# Reshaping a nanobody against a STAS/SEC14 domain protein

Let's begin with the starting design, a nanobody that sat against a mostly helical surface of a STAS/SEC14 domain-containing protein from Thalassotalea, using its framework as well as its three CDR loops. Every structure and binding outcome here was computed by a structure prediction model, and none was measured experimentally.

The target: MLYRLSFGYIKKLSENTAEVIVNNNVTFTLEMVEEYETFLQQHYSNKLGILVNKINRYTYTPEAQLCIGSLSNIAAFAIVHYHPFDAKQTNILAHARSVDKLNMKTFDGYQLGRECALNWLKLELQNCHS

The starting nanobody: QVKLEESGGGLVQAGGSLRLSCAASGSTFGVSRRGWFRQAPGKEREFVADIRLSDDGTYYADSVKGRFTIYRDNYKNTVYLQMNSLKPEDTAVYYCNALKLELKEVYWGQGTQVTVSS

This is the structural model for those sequences.
């Protein structure tokens, strides 16, 4: 099921997995982080795996860098890249969140990355046990 | 409302040192992190260093790791950034921040200029 939000789309892939697609040229703000987290809290009650599918180019404000992905029930983020810009943006986020030790893994979208990302998320959800 | 005030910026020669201070006042209950970003002319504000208040865990941007140290003084409600071996590329306005993560509130200081001459 596909849901439109201010910044793009969220697909509910399963009871434990969401796919996030951000629109091209968005600057992801703290207000969008709150919209995103409110949506996840309303549609998911258990452990959650997030597939971030970077088919478009977008950036984060410093506030969004500090706050995104903070929901306690998010077990893992799988990030699918299609462009060197995507990897650079993921690295910027990872540095700002290094102290949080977010469970993040990147995948090459041109080498079956989306499928590999979904499989990895399934394993990460099983490993958490609760 | 958290109020942050930076100090300690200035002009220094390459290879020199500065210590930045960030004093917090107001409603500081619930602040989970304190940190530093910087903004060079014509660039986006970028992460420098962060300290988690629950366990004093610290992290640094790769460009400053080994040269900069973040630490705090709970009595003064102040966070410091010790900057050693400064390079011209460290020239920027340095902004401290305080994060109330559960409320999604980020507070910024007004910034302090650091200029490193070659």
């Amino acid at each position: 099921m596909l849901y439109r939000l201010s910044f793009g789309y969220i697909k509910k892939l399963s009871e434990n997995t969401a796919e996030v697609i951000v629109n091209n040229n968005v600057t992801f703000t703290l207000e969008m982080v709150e919209e995103y987290e409110t949506f996840l809290q309303q549609h998911y009650s258990n452990k959650l795996g997030i597939l971030v599918n970077k088919i478009n180019r977008y950036t984060y404000t410093p506030e969004a860098q500090l706050c995104i992905g903070s929901l306690s029930n998010i077990a893992a983020f799988a990030i699918v890249h299609y462009h060197p810009f995507d990897a650079k943006q993921t690295n910027i986020l990872a540095h700002a969140r290094s102290v949080d030790k977010l469970n993040m893994k990147t995948f090459d979208g041109y080498q079956l990355g989306r499928e590999c990302a979904l499989n990895w998320l399934k394993l990460e959800l099983q490993n958490c046990h609760s | 409302q958290v109020k942050l005030e930076e100090s300690g910026g200035g002009l220094v020669q390459a290879g020199g040192s500065l210590r930045l201070s960030c004093a917090a006042s107001g409603s500081t209950f619930g602040v989970s992190r304190r940190g530093w970003f910087r903004q060079a002319p014509g660039k986006e504000r970028e992460f420098v260093a962060d300290i988690r208040l629950s366990d004093d865990g610290t992290y640094y941007a790769d460009s400053v790791k080994g040269r900069f140290t973040i630490y705090r003084d709970n009595y003064k409600n102040t966070v410091y950034l010790q900057m050693n071996s400064l390079k011209p590329e460290d020239t920027a306005v340095y902004y401290c921040n305080a994060l109330k993560l559960e409320l999604k509130e980020v507070y910024w200081g007004q910034g302090t200029q650091v200029t490193v001459s070659s």

We'll number residues sequentially along each chain, without an antibody numbering scheme.

In the binder's CDR3, K104 formed a salt bridge with target E37, L101 lay against target C67 and S70, and V106 met target E63. From the framework, F37, R45 and W108 gathered around target P62, with F37 also touching target L66 and W108 hydrogen bonding to E63.

On another target helix, the binder's framework placed F47 against H95 and A96, and D62 hydrogen bonded to H95. The binder's R33, R52 and Y59 all touched V99 of that helix.

Each variant was compared with the parent sequence, meaning the best design up to that point.

## 1. K104R

The predicted effect of K104R, in CDR3, was positive. Lysine had touched target E34 and C67 and paired with E37. Arginine kept the salt bridge and the C67 contact while giving up E34. Its broad guanidinium group may have met the carboxylate more favorably, though the contacts alone didn't explain the gain. The swap joined the parent sequence.

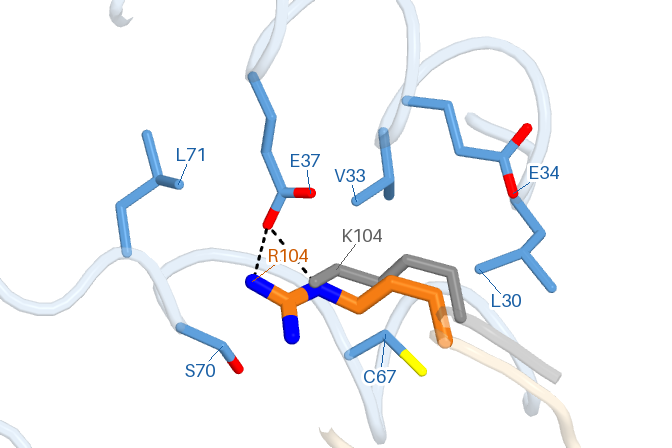
K104R near target E34, E37 and C67, with the old side chain gray, the new one orange and target residues blue. Throughout, dashed lines are the polar contacts of just the one model drawn; the discussion ignores those that don't recur across predictions.

## 2. R104W

At the same position, R104W was predicted to be strongly deleterious. Arginine had engaged target E37 and C67, but with tryptophan the nanobody could not be placed reliably. A bulky, neutral ring cannot form a salt bridge, which was a plausible cause. R104 stayed.

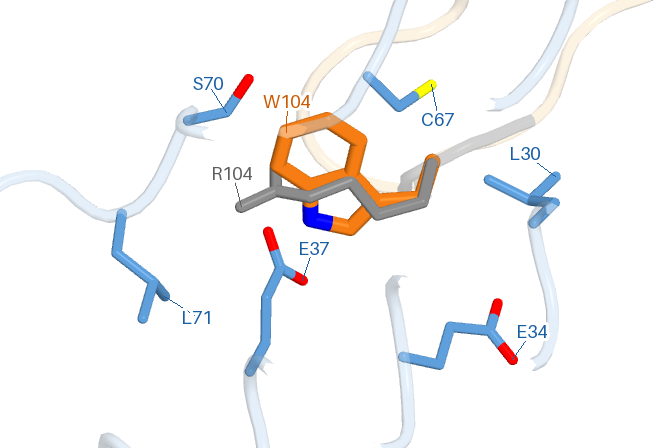
R104W laid onto the parent's pose, near target E34, E37 and C67.

## 3. R33V

Over in CDR1, R33V had a large negative predicted effect. Arginine had rested on target V99 and paired with D100, whereas valine found no lasting partner, probably for lack of reach and charge.

Binder R34 now touched target L66 and hydrogen bonded to the A96 backbone, but came close to the similarly charged R97. Binder D62 lost target H95, and binder R104 lost target C67. The parent sequence kept R33.

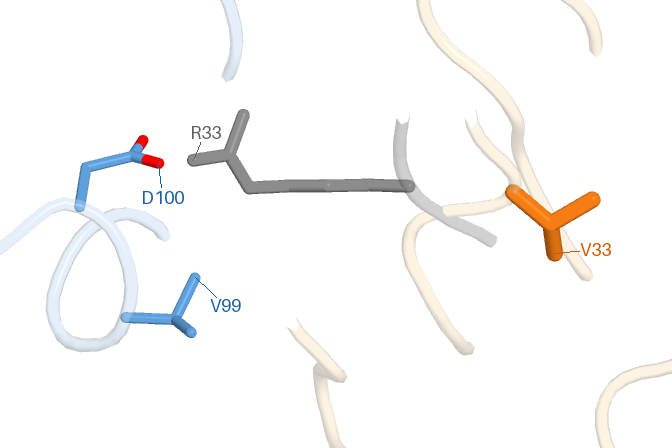
R33V with target V99 and D100.

## 4. L99E

L99E, in CDR3, was predicted to be highly deleterious. The binder's leucine had leaned on target L66, and glutamate left no dependable arrangement to inspect. Pressing a charge against a hydrophobic side chain costs it water without offering a partner, a likely problem here. The swap was dropped.

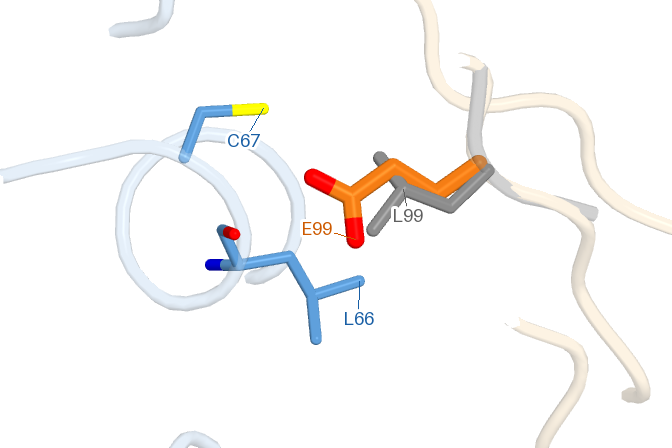
L99E beside target L66 and C67.

## 5. V106R

For V106R, further along CDR3, the predicted effect was sharply negative. Valine had nestled against target E63 and L66. You might expect arginine to pair with that glutamate, but the modelled complex became uncertain. Perhaps the space was too tight for so long a side chain. V106 remained.

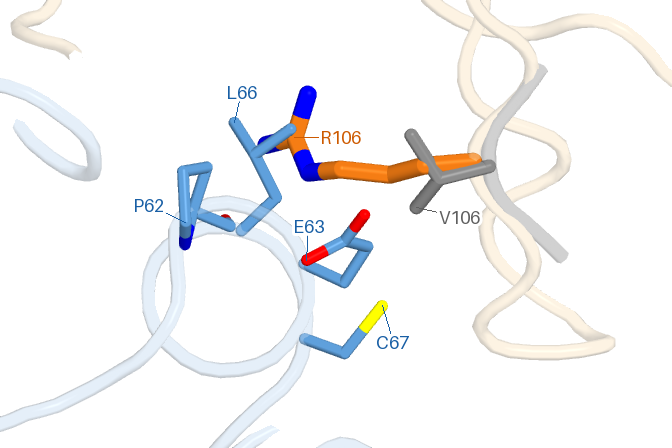
V106R superimposed on the parent's pose, with target P62, E63, L66 and C67.

## 6. R104H

The CDR3 swap R104H was predicted to be severely deleterious. Where arginine had reached target E37 and C67, histidine yielded no trustworthy placement. Being shorter and mostly uncharged at neutral pH, it was presumably a poor partner for E37. The parent sequence stood.

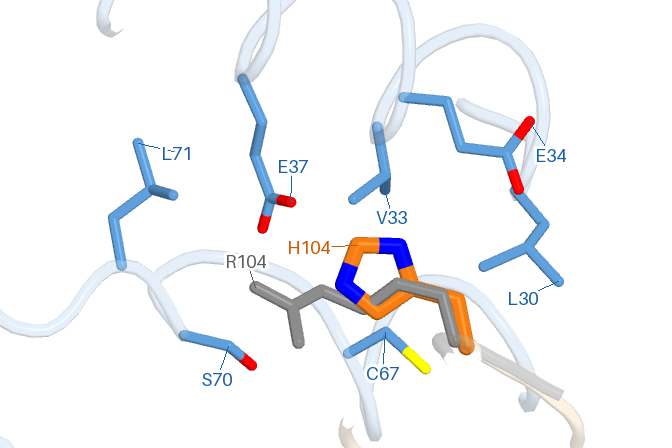
R104H among target residues including E34, E37 and C67.

## 7. R33I

With R33I, in CDR1, the predicted effect was strongly negative. Isoleucine made no consistent contact in place of arginine's with target V99 and D100. The shifts seen with valine returned: binder R34 met target L66 and A96 and approached R97, while binder D62 and R104 let go of target H95 and C67, respectively. Extra hydrocarbon apparently could not replace the salt bridge, and R33 was retained.

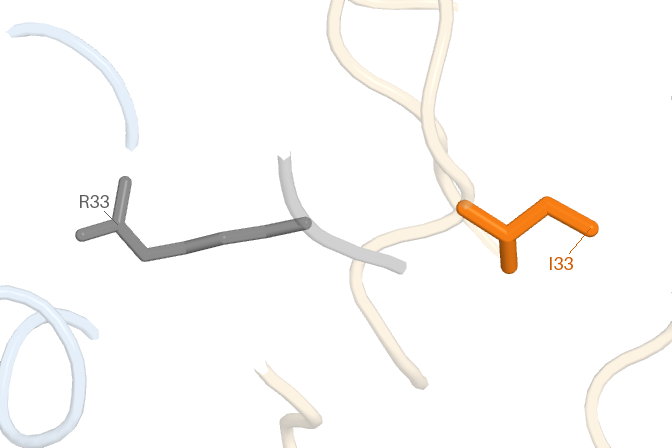
R33I with the old binder laid onto the new pose and no target residue close enough to draw.

## 8. R52M

In CDR2, R52M was predicted to be very deleterious. Arginine had lain against target V99 and hydrogen bonded to its backbone; with methionine, no convincing complex emerged. Methionine offers a flexible chain but no charge or hydrogen bond donor, so the polar tip may have mattered. This variant was set aside.

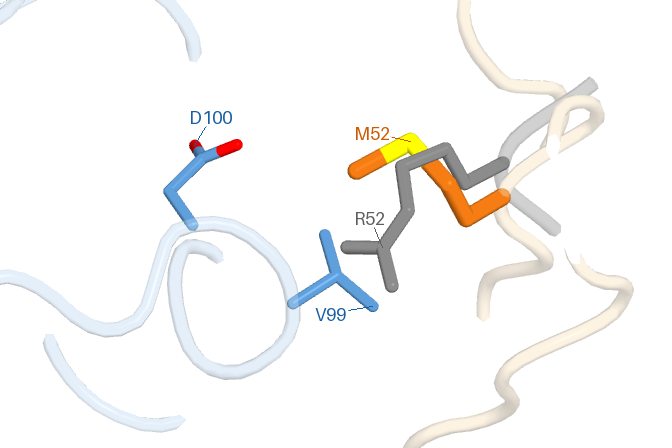
R52M next to target V99 and D100.

## 9. R104P

Back in CDR3, R104P carried a large negative predicted effect. Arginine's contacts with target E37 and C67 gave way to an unresolved binding mode. Proline removed the charge and may also have distorted the loop by restricting its backbone. The parent sequence was unchanged.

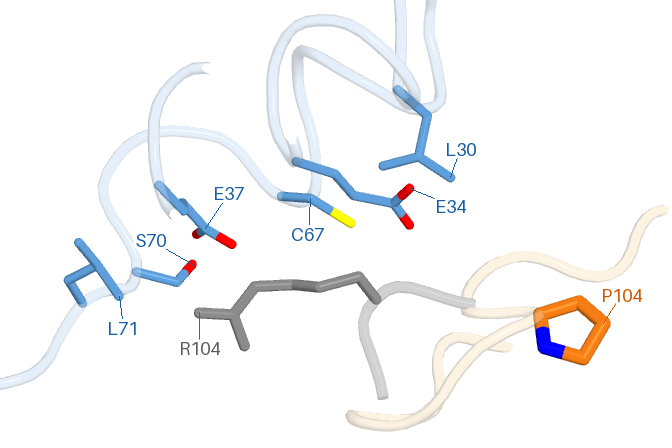
R104P overlaid on the parent's pose, near target E34, E37 and C67.

## 10. N97F

N97F, at the base of CDR3, was predicted to be beneficial. Asparagine had only grazed target L66, and phenylalanine settled against it. Covering that leucine with a nonpolar ring probably outweighed the packing lost between binder D62 and target H95. The parent sequence now carried N97F/K104R.

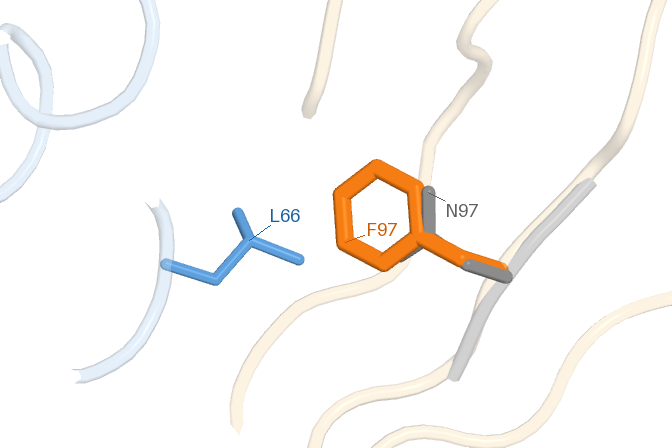
N97F alongside target L66.

## 11. Y59G

The predicted effect of Y59G, in CDR2, was positive. In the parent, tyrosine had hydrogen bonded to target H95 and pressed against H95 and S98. Glycine merely brushed target S98 and V99, while binder D62 regained its packing on H95.

Why would removing a side chain help? The contacts didn't settle that, but less bulk or a more flexible backbone may have let neighboring residues fit better. The parent sequence became Y59G/N97F/K104R.

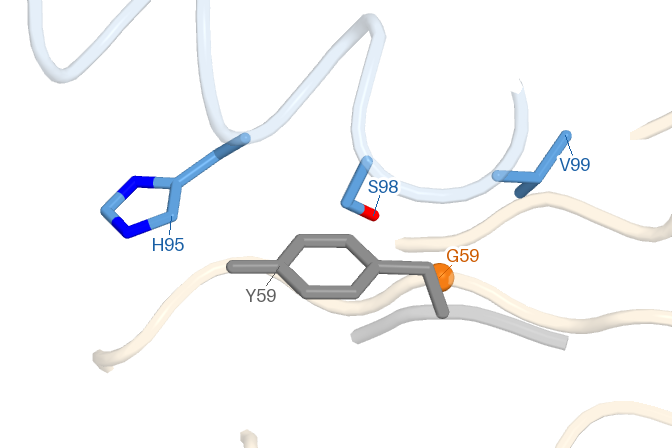
Y59G with target H95, S98 and V99.

## 12. V106D

V106D, in CDR3, was predicted to be strongly deleterious. Valine had touched target E63 and L66; aspartate kept only E63, putting negative charges side by side. Binder W108 also lost its hydrogen bond and packing with E63, suggesting that repulsion had disturbed the neighborhood. The swap was not kept.

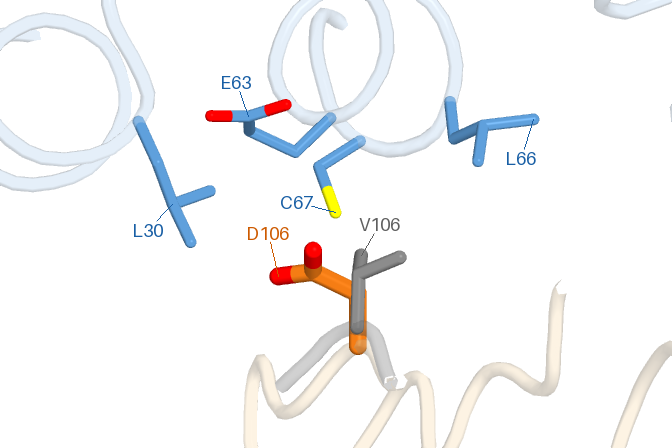
V106D near target L30, E63, L66 and C67.

## 13. G59H

For G59H, in CDR2, the predicted effect was negative. Where glycine had hardly reached the target, histidine packed and hydrogen bonded with target H95 and S98. Binder L99 gained contact with target L66, and binder R104 traded packing on target C67 for E37. Added contacts thus did not guarantee improvement. As with tyrosine, a ring here may have hindered the wider fit, and G59 stayed.

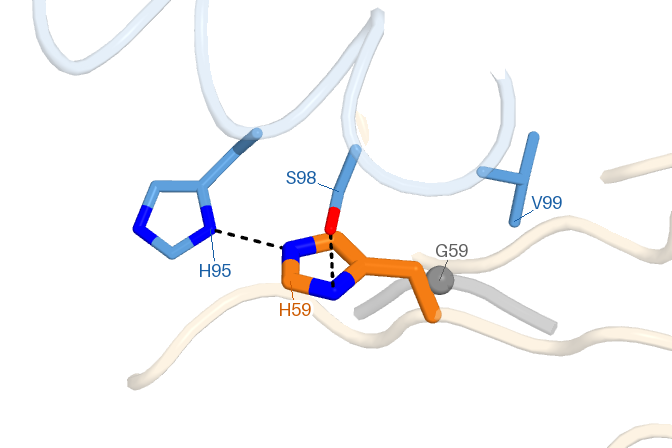
G59H beside target H95, S98 and V99.

## 14. R104S

The CDR3 variant R104S was predicted to be highly deleterious. Serine only skimmed target L30 and E34, without arginine's salt bridge to E37 or contact with C67. Since small and bulky replacements had both fared badly, the missing positive charge was the simplest shared explanation. R104 remained in place.

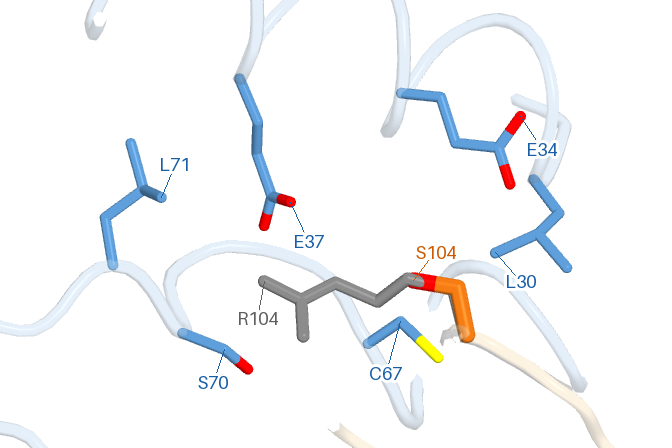
R104S with target L30, E34, E37 and C67.

## 15. R52K

R52K, in CDR2, was predicted to be roughly neutral. Lysine still lay against target V99 but lacked arginine's hydrogen bond to the backbone. Set beside methionine, this suggested that a long, positively charged side chain mattered more than that particular bond. The parent sequence kept R52.

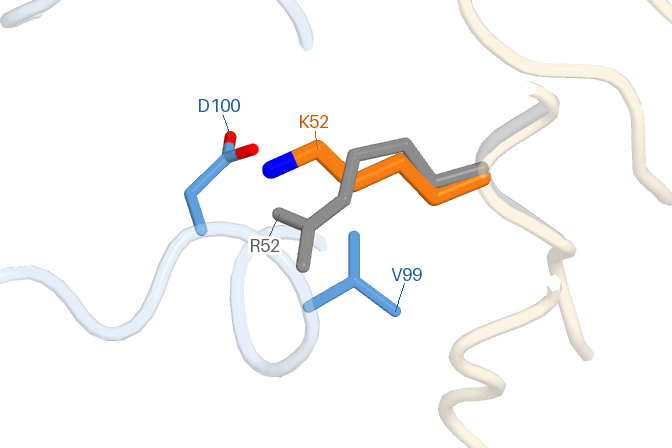
R52K alongside target V99 and D100.

## What this target wants from a binder

The best design overall was Y59G/N97F/K104R. Together, these swaps had a large positive predicted effect relative to the start, and the interface was modelled with confidence.

Its sequence: QVKLEESGGGLVQAGGSLRLSCAASGSTFGVSRRGWFRQAPGKEREFVADIRLSDDGTGYADSVKGRFTIYRDNYKNTVYLQMNSLKPEDTAVYYCFALKLELREVYWGQGTQVTVSS

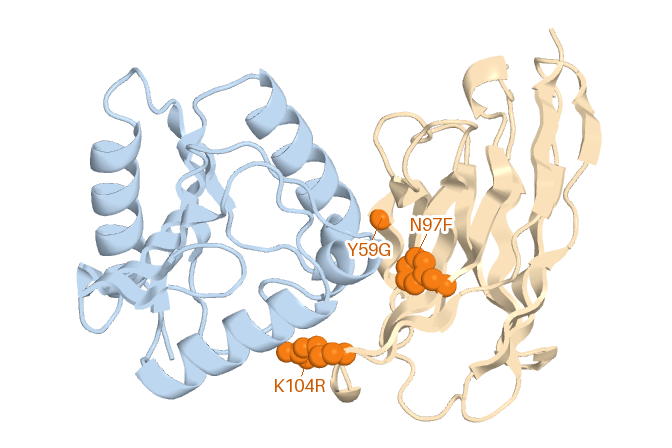
The whole final complex, with the target pale blue, the binder pale orange and the side chains that differ from the start as orange spheres.

So what should you take away? The predictions favored long, positive side chains facing target E37 and D100. Binder position 104 did best with arginine, followed by lysine. Binder R33 paired with D100 and, in the final design, hydrogen bonded to the target's A96 backbone, despite lying near target R97. At binder position 52, against target V99, either arginine or lysine served.

Around target L66, the predictions favored nonpolar binder residues: phenylalanine at 97, leucine at 99 and compact valine at 106. At binder position 59, glycine beat both rings tried. The binder's F37, R45, F47, D62, L101 and W108 also carried the interface, but were never swapped, so their preferences remained untested.

As for what to avoid, the predictions argued against removing the positive charge at binder positions 33, 52 and 104, placing an acid at 99, putting either charge at 106, or restoring a ring at 59, even one that made hydrogen bonds.